Interviewer: One arginine stands out at this binding site, because other arginines keep it company. The target is a winged helix-turn-helix transcriptional regulator from Rhodococcus, and the binder is a small designed protein of 93 residues. Everything here, structures and outcomes alike, is computed; nothing is measured.
Target sequence: MVSPETATNLIDILRGLVRQARGVAVRSQHLGMLPPPLGALLGNVECSQGHRPSVLAEELRVTQSALSRQVSHAEALGYVQRTPDPLDRRATLLSLTESGAEALRIHREAQLDWLRTAIADWSEEEVADLAGRLDRLRSALDAEPVPLTAAY
Starting binder: MSDKEILKEIEELVFSIGGMSPEELQKNPDKFVKKLSTNKEARKKVFDFLLEKAKESYKPLYNYMEAYYDEDEVNADELADLLILFIEDLQKR

Predicted starting complex, target first:
């Protein structure tokens, strides 16, 4: 079992990475980088094409009311649209518009350019190893219950 | 309002909520986050302050915050991070 010191250091590093990514998103809007919630919304809508809002709220880990506001914002920007579910006319599905797909494409290119520049002197093997360890961590965290009322 | 005046207001805000300096917040936000987690009025105060000041002096941050809409939906950890981001930007000007 890992020591509390080692675990605390990892937690601090992860928190710092999230802060840095958020800062990059704010500072790089002129390059087409979207606010993280908007980028996450568009990516999940693209991945699921026609998903119901309740499924999206769970995947994005937001409340239904927060999702509703984010979808309305994305609709106002012209990035998403609502359509009736052809298999269940009582349900509404979300999908990307052509403009939303383009905005998401530009966003992903900006993220890729930023990351590749930041780690330009890393080897392919180093990056692949880190990605594998991070994926293993993500899987381990997904398997553990997270308190809905965490201290934050 | 000048960047120095905004920083002074930030000093007062951070002290009133967390009993700490902006520098202490930047180094270790955990206590501040905990205070925000248990105090909805403090979260609203920080959110409203950031929205107002970013609109006039840090437009990229304002645009970012617009995507959230509501202080009730921004968690304490994220709110502290946004405040730190603004502090860092002001300090580098």
């Amino acid at each position: 079992m890992v020591s509390p010191e080692t675990a605390t250091n990892l937690i601090d590093i992860l928190r710092g990475l999230v802060r840095q990514a958020r800062g990059v998103a704010v500072r790089s809007q002129h390059l087409g980088m979207l606010p993280p919630p908007l980028g996450a919304l568009l990516g999940n809508v693209e991945c699921s094409q026609g998903h119901r809002p309740s499924v999206l709220a769970e995947e994005l880990r937001v409340t239904q009311s927060a999702l509703s506001r984010q979808v309305s914002h994305a609709e106002a920007l012209g990035y998403v649209q609502r359509t009736p579910d052809p298999l269940d006319r009582r349900a509404t599905l979300l999908s990307l518009t052509e403009s939303g797909a383009e905005a998401l494409r530009i966003h992903r290119e900006a993220q890729l350019d930023w990351l590749r520049t930041a780690i330009a002197d890393w080897s392919e093997e180093e990056v692949a190893d880190l990605a594998g360890r991070l994926d293993r961590l993500r899987s381990a965290l997904d398997a553990e219950p997270v308190p809905l009322t965490a201290a934050y | 309002m000048s960047d120095k005046e905004i920083l002074k207001e930030i000093e007062e805000l951070v002290f009133s909520i967390g009993g700490m300096s902006p520098e202490e917040l930047q180094k270790n936000p955990d206590k501040f986050v905990k205070k925000l987690s248990t105090n909805k009025e403090a979260r609203k105060k920080v959110f409203d302050f950031l929205l107002e000041k970013a609109k006039e002096s840090y437009k990229p941050l304002y645009n970012y915050m617009e995507a959230y809409y509501d202080e009730d939906e921004v968690n304490a950890d994220e709110l502290a991070d946004l405040l730190i981001l603004f502090i860092e930007d002001l300090q580098k000007r």
Which arginine is it, and what meets it?

Designer: It is the target's Arg22, with Arg15, Arg19, Arg27 and Arg69 also at the site. In the starting model, the binder's Glu78 and Asp81, both on helix 6, form salt bridges with Arg22. Beside the charges lies a greasier patch, the target's Val26, Pro35, Pro36 and Pro37, which meets the binder's helix 5.

Interviewer: Take the first step. Say we engineer alanine 67 to serine and aspartate 77 to glutamate into the binder. Gain, loss, or no real change in binding?

Designer: Gain, by prediction. On helix 5, Ala67 rests against the target's Pro35; Ser67 gives that up for faint touches on Pro37, Arg69 and His73. On helix 6, Asp77 pairs with the target's Arg15, while Glu77 pairs with both Arg15 and Arg19. The longer acid probably helps, though the step doesn't separate the two replacements. Both enter the working design.

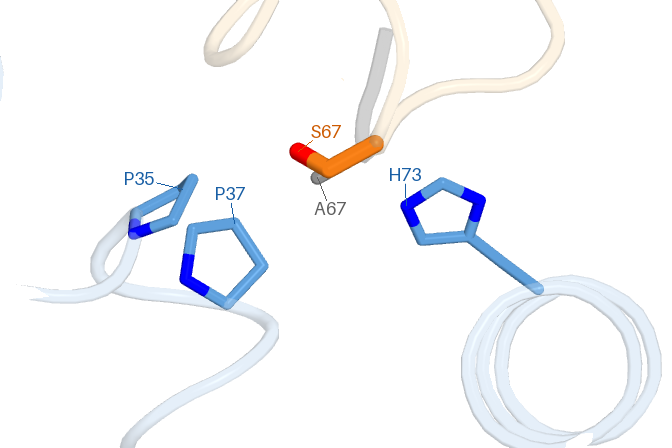
Alanine 67 to serine, with the old side chain gray, the new one orange and the target's Pro35, Pro37 and His73 blue. Each close-up shows one of several predicted models, with close polar atoms joined by dashes; some don't hold up in repeat predictions, and the text doesn't count them.

Interviewer: Now lysine 34 to tryptophan, on helix 3, with asparagine 63 to leucine, on helix 5. Rate the pair as positive, negative, or null for affinity.

Designer: Negative, most likely, in the model. Residue 34 has no steady contact with the target before or after. Asn63 hydrogen-bonds to the target's Gln29, and Leu63 only grazes it. A plausible reason is that leucine's side chain can't hydrogen-bond. The working design stays as it is.

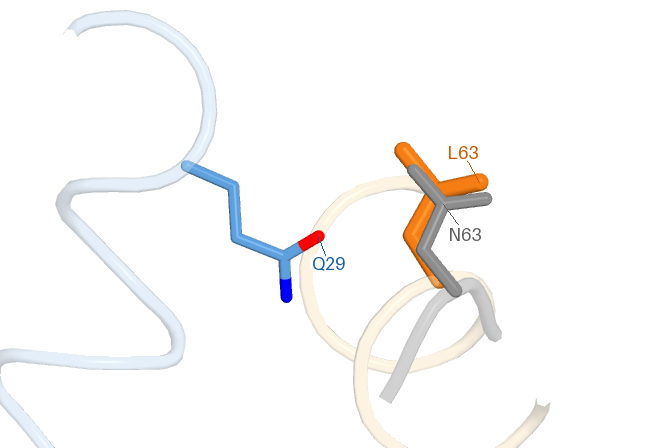
Asparagine 63 to leucine, near the target's Gln29.

Interviewer: Can aspartate 30 to proline plus glutamate 73 to methionine be regarded as beneficial for engagement of the target?

Designer: No, the pair is predicted to be detrimental. Asp30, on helix 3, loses its salt bridge with the target's Arg15. Glu73, in the loop before helix 6, loses one with Arg69, and Met73 lies against Arg69 and Gln70 instead. Two acids facing arginines become uncharged, which likely costs more than the new packing returns. Neither replacement is kept.

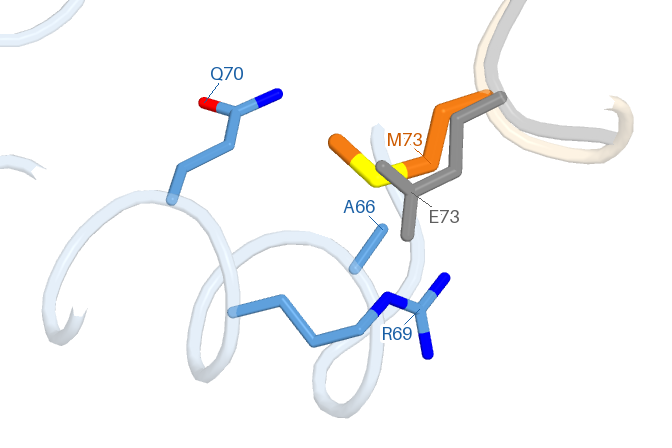
Glutamate 73 to methionine, near the target's Ala66, Arg69 and Gln70.

Interviewer: Next, lysine 34 to glutamate and tyrosine 69 to glycine. Would you expect them to destabilise the complex?

Designer: No, the complex is likely stabilised, according to the prediction. That isn't obvious from the contacts. Residue 34 still touches nothing steadily, and Gly69, in a loop, mostly gives up Tyr69's packing on the target's Arg69. Elsewhere, Pro60 gains contact with Gln29 and Ser67 with Pro37, while Tyr64 and Leu82 let go of Arg22. The reason stays open, but both replacements are carried forward.

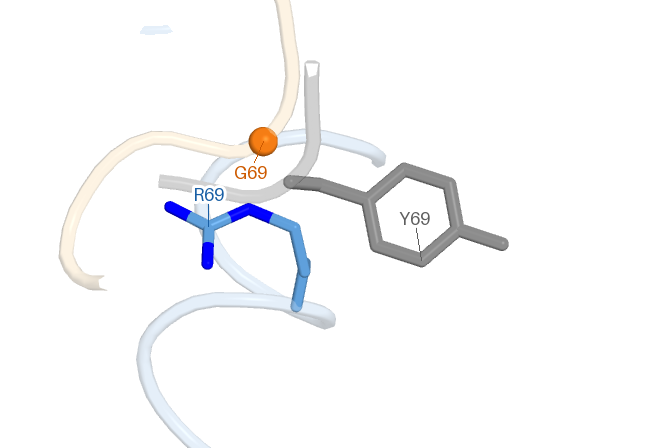
Tyrosine 69 to glycine, near the target's Arg69.

Interviewer: Three together: tyrosine 58 to methionine, glutamate 66 to aspartate, glutamate 73 to lysine. Is predicted binding diminished in this variant?

Designer: Yes, and by a large margin. Tyr58 packs against the target's Val26; Met58 hardly does. Glu66 packs on His73 and its backbone hydrogen-bonds to Arg69; with Asp66, little of either remains. Lys73 still meets Ala66 but loses the salt bridge with Arg69, and a positive charge there is a likely part of the harm. The shares can't be divided, and the working design is unchanged.

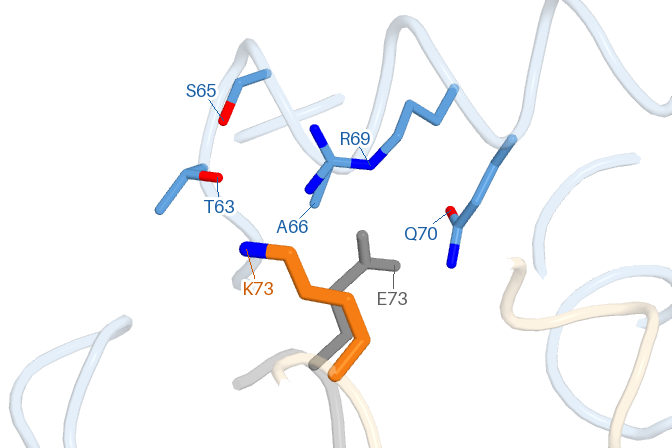
Glutamate 73 to lysine, near the target's Thr63, Ser65, Ala66, Arg69 and Gln70.

Interviewer: Same position, different residue: say glutamate 73 to aspartate goes in alone. Gain, loss, or no real change?

Designer: No real change is predicted. Asp73 keeps both the packing on the target's Ala66 and the salt bridge with Arg69. Keeping the negative charge seems to be enough here. With nothing gained, the working design retains Glu73.

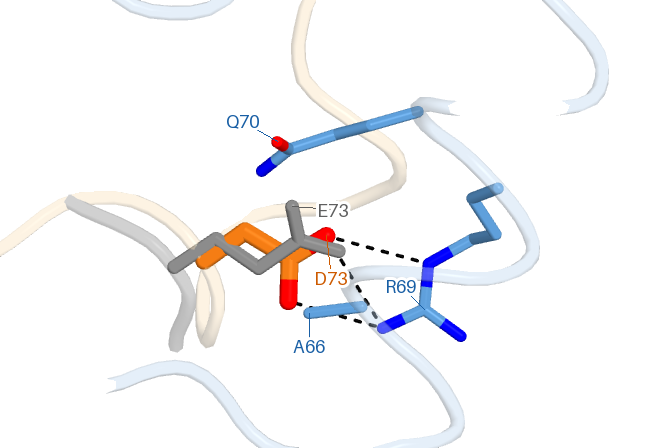
Glutamate 73 to aspartate, near the target's Ala66, Arg69 and Gln70.

Interviewer: Rate this trio for affinity: glutamate 71 to proline, glutamate 73 to aspartate, leucine 85 to phenylalanine.

Designer: Positive, most likely, as modelled. Residue 71, in a loop, has no steady contact either way, and Asp73 again keeps its partners. On helix 6, Leu85 packs on the target's Gly23, whereas Phe85 also covers Arg19 and Arg22. That broader ring surface may help. Since the aspartate alone is neutral, the gain more likely comes from the other two or from the combination. All three join the working design.

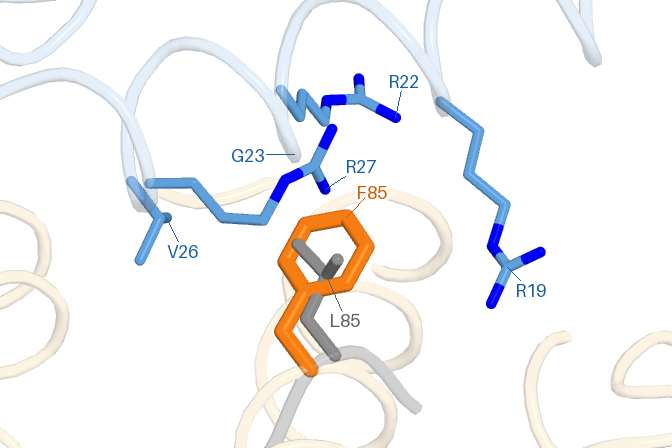
Leucine 85 to phenylalanine, near the target's Arg19, Arg22, Gly23, Val26 and Arg27.

Interviewer: Can aspartate 70 to asparagine with glutamate 78 to leucine be regarded as beneficial?

Designer: No, it is detrimental in the prediction. Yet the packing survives: Asn70, in the loop, still lies on the target's Arg69, and Leu78, on helix 6, still lies on Arg22. Tyr64 and Asp81 even gain contact with Arg22. What disappears is two negative charges beside arginines, a reasonable suspect. The working design keeps both acids.

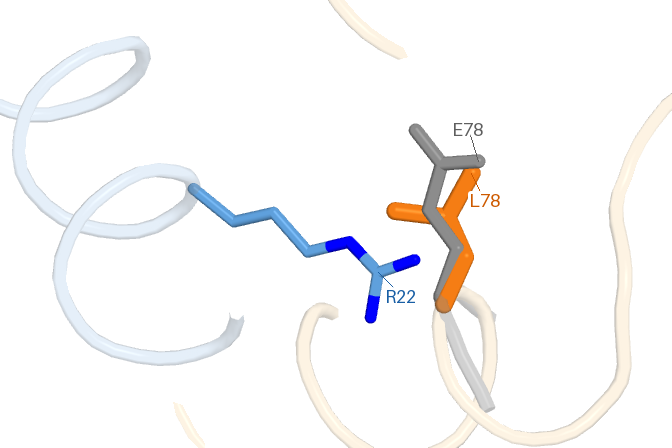
Glutamate 78 to leucine, near the target's Arg22.

Interviewer: And aspartate 73 to serine, glutamate 77 to lysine and glutamate 78 to leucine? Would they destabilise the complex?

Designer: Yes, the complex is likely destabilised, and the predicted drop is large. Ser73 loses all steady contact, including the salt bridge with the target's Arg69. Lys77 sets a positive charge against Arg15, where Glu77 forms a salt bridge. Leu78 keeps its packing on Arg22. Repulsion and lost pairing probably both matter, but the step can't apportion them. None of the three is kept.

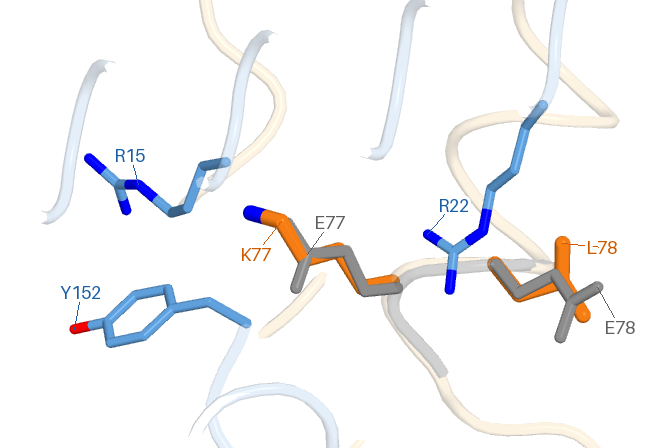
Glutamate 77 to lysine and glutamate 78 to leucine, near the target's Arg15, Arg22 and Tyr152.

Interviewer: Turning to the greasy patch: leucine 61 to alanine, tyrosine 64 to glutamate, and glutamate 78 to tryptophan. Is binding diminished?

Designer: Yes, far diminished in the prediction. Leu61 and Tyr64, both on helix 5, pack on the target's Val26, and neither Ala61 nor Glu64 does. Glu64 keeps to Pro36 and Pro37, and Trp78 covers Arg22 and Pro36. Trading bulk for a small side chain and a charged one likely suits this nonpolar patch badly. The working design stands.

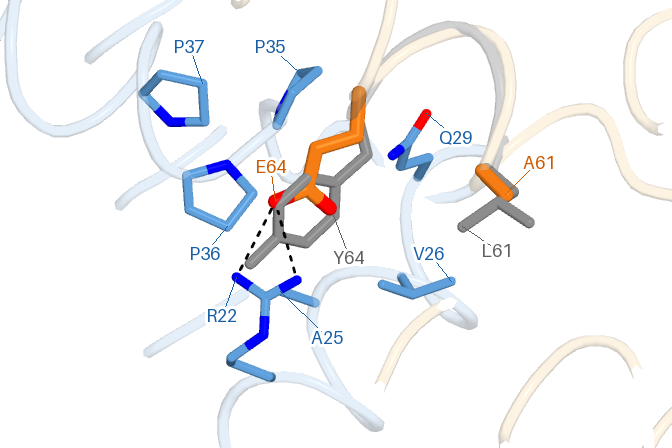
Leucine 61 to alanine and tyrosine 64 to glutamate, near the target's Arg22, Ala25, Val26, Gln29, Pro35, Pro36 and Pro37.

Interviewer: Say we engineer tyrosine 58 to phenylalanine and leucine 61 to asparagine. Gain, loss, or no real change?

Designer: Loss, by prediction. Phe58, in its loop, still packs on the target's Val26, but Asn61 only brushes it where Leu61 packs firmly. The likelier culprit is therefore the polar asparagine against a nonpolar valine, although the two aren't tested apart. Neither is carried forward.

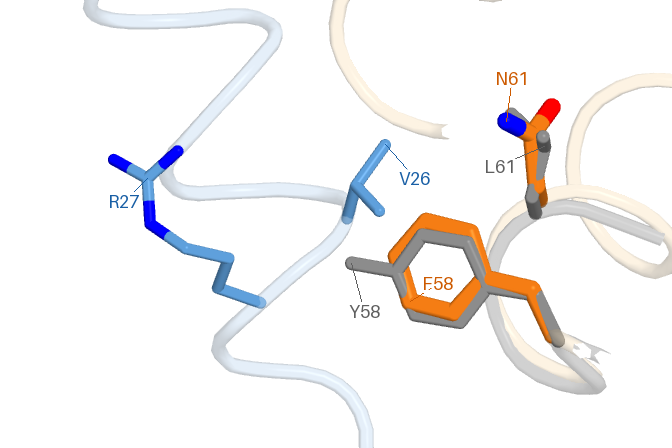
Tyrosine 58 to phenylalanine and leucine 61 to asparagine, near the target's Val26 and Arg27.

Interviewer: Rate leucine 51 to methionine, on helix 4.

Designer: Null, most likely, for predicted affinity. Neither side chain has a steady contact with the target, and one nonpolar residue replaces another. The working design keeps Leu51.

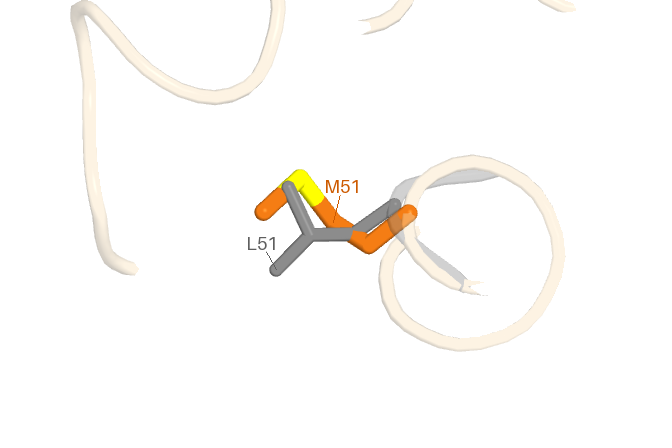
Leucine 51 to methionine, with no target residue close enough to be drawn.

Interviewer: Back to helix 6. Can phenylalanine 85 to isoleucine be regarded as beneficial?

Designer: Yes, it is predicted to be beneficial, and as a lone replacement it earns the credit. Ile85 keeps the target's Arg22 and Gly23 but drops Arg19. Around it, Ile84 picks up Arg19, Asp81 packs on Arg22, and Glu88 forms a salt bridge with Arg27. Perhaps the smaller side chain leaves its neighbours more room. Ile85 enters the working design.

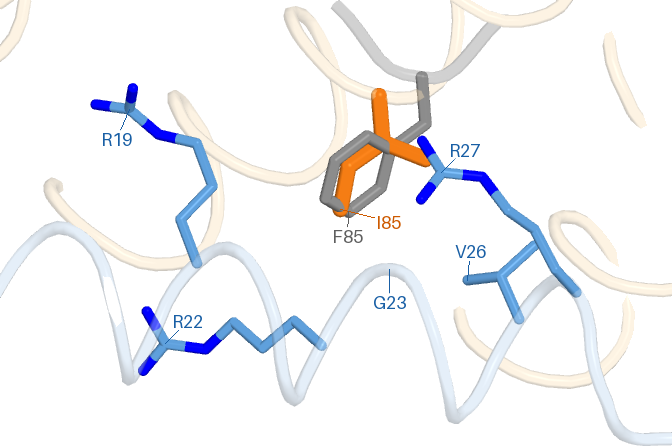
Phenylalanine 85 to isoleucine, near the target's Arg19, Arg22, Gly23, Val26 and Arg27.

Interviewer: Would serine 37 to lysine and tyrosine 64 to serine destabilise the complex?

Designer: Yes, it is likely destabilised in the model. On helix 3, Lys37 packs on the target's Tyr152 just as Ser37 does. Tyr64 spans Val26, Pro35, Pro36 and Pro37; Ser64 exchanges all of that for a hydrogen bond to Gln29. The loss of a large aromatic surface is the probable reason. Both replacements are dropped.

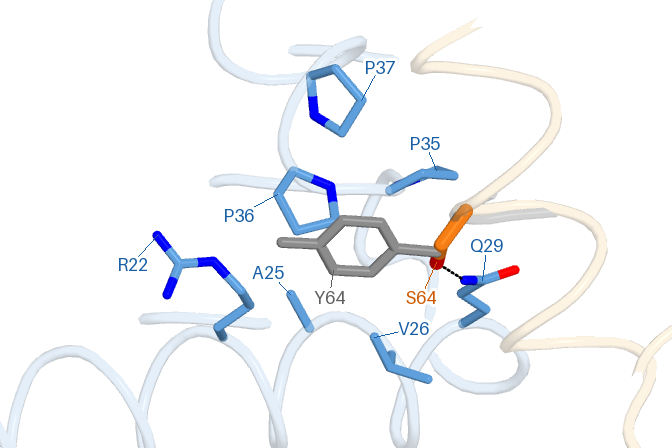
Tyrosine 64 to serine, near the target's Arg22, Ala25, Val26, Gln29, Pro35, Pro36 and Pro37.

Interviewer: Is binding diminished with proline 60 to glutamate and glutamate 78 to leucine?

Designer: Yes, diminished, the prediction says. Glu60, on helix 5, retains Pro60's packing on the target's Val26 and Gln29 and the backbone hydrogen bond to Gln29. Leu78 retains the packing on Arg22 but not the salt bridge. That missing charge pair is the clearest difference, though Glu60 may contribute. The working design is unchanged.

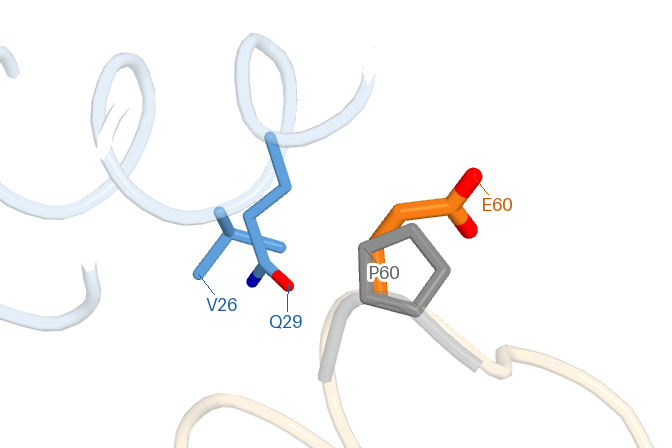
Proline 60 to glutamate, near the target's Val26 and Gln29.

Interviewer: So where does the working design end up?

Designer: It ends as the best of the series, predicted to be far better than the start. It carries Glu34, Ser67, Gly69, Pro71, Asp73, Glu77 and Ile85.
Final binder: MSDKEILKEIEELVFSIGGMSPEELQKNPDKFVEKLSTNKEARKKVFDFLLEKAKESYKPLYNYMESYGDPDDVNAEELADLLIIFIEDLQKR

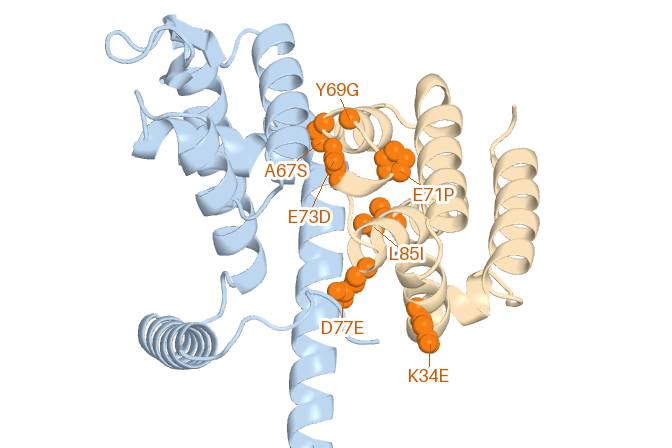
The whole final complex, with the target pale blue, the binder pale orange and the side chains that differ from the start as orange spheres.

Interviewer: What does this target want from a binder?

Designer: The predictions favor acids facing the arginines. In the final model, the binder's Asp30 and Glu77 pair with the target's Arg15, Glu78 and Asp81 with Arg22, Asp73 with Arg69, and Glu88 and Asp89 with Arg27. At 73, glutamate and aspartate serve equally well, while methionine, lysine and serine appear only in losing combinations. Leucine or tryptophan at 78 also appears only in losing company, so the acid is the safer choice there.

Interviewer: And away from the charges?

Designer: Helix 5 wants nonpolar bulk at 61 and an aromatic at 64, against Val26 and the prolines. Asn63 is worth keeping for its hydrogen bond to Gln29. At 85, isoleucine is favored over phenylalanine. The things to avoid are positive charges beside the arginines and small or polar side chains at 61 and 64. Most of these replacements are tested in groups, so their separate shares remain uncertain, and the benefit of the step with Glu34 and Gly69 is still unexplained.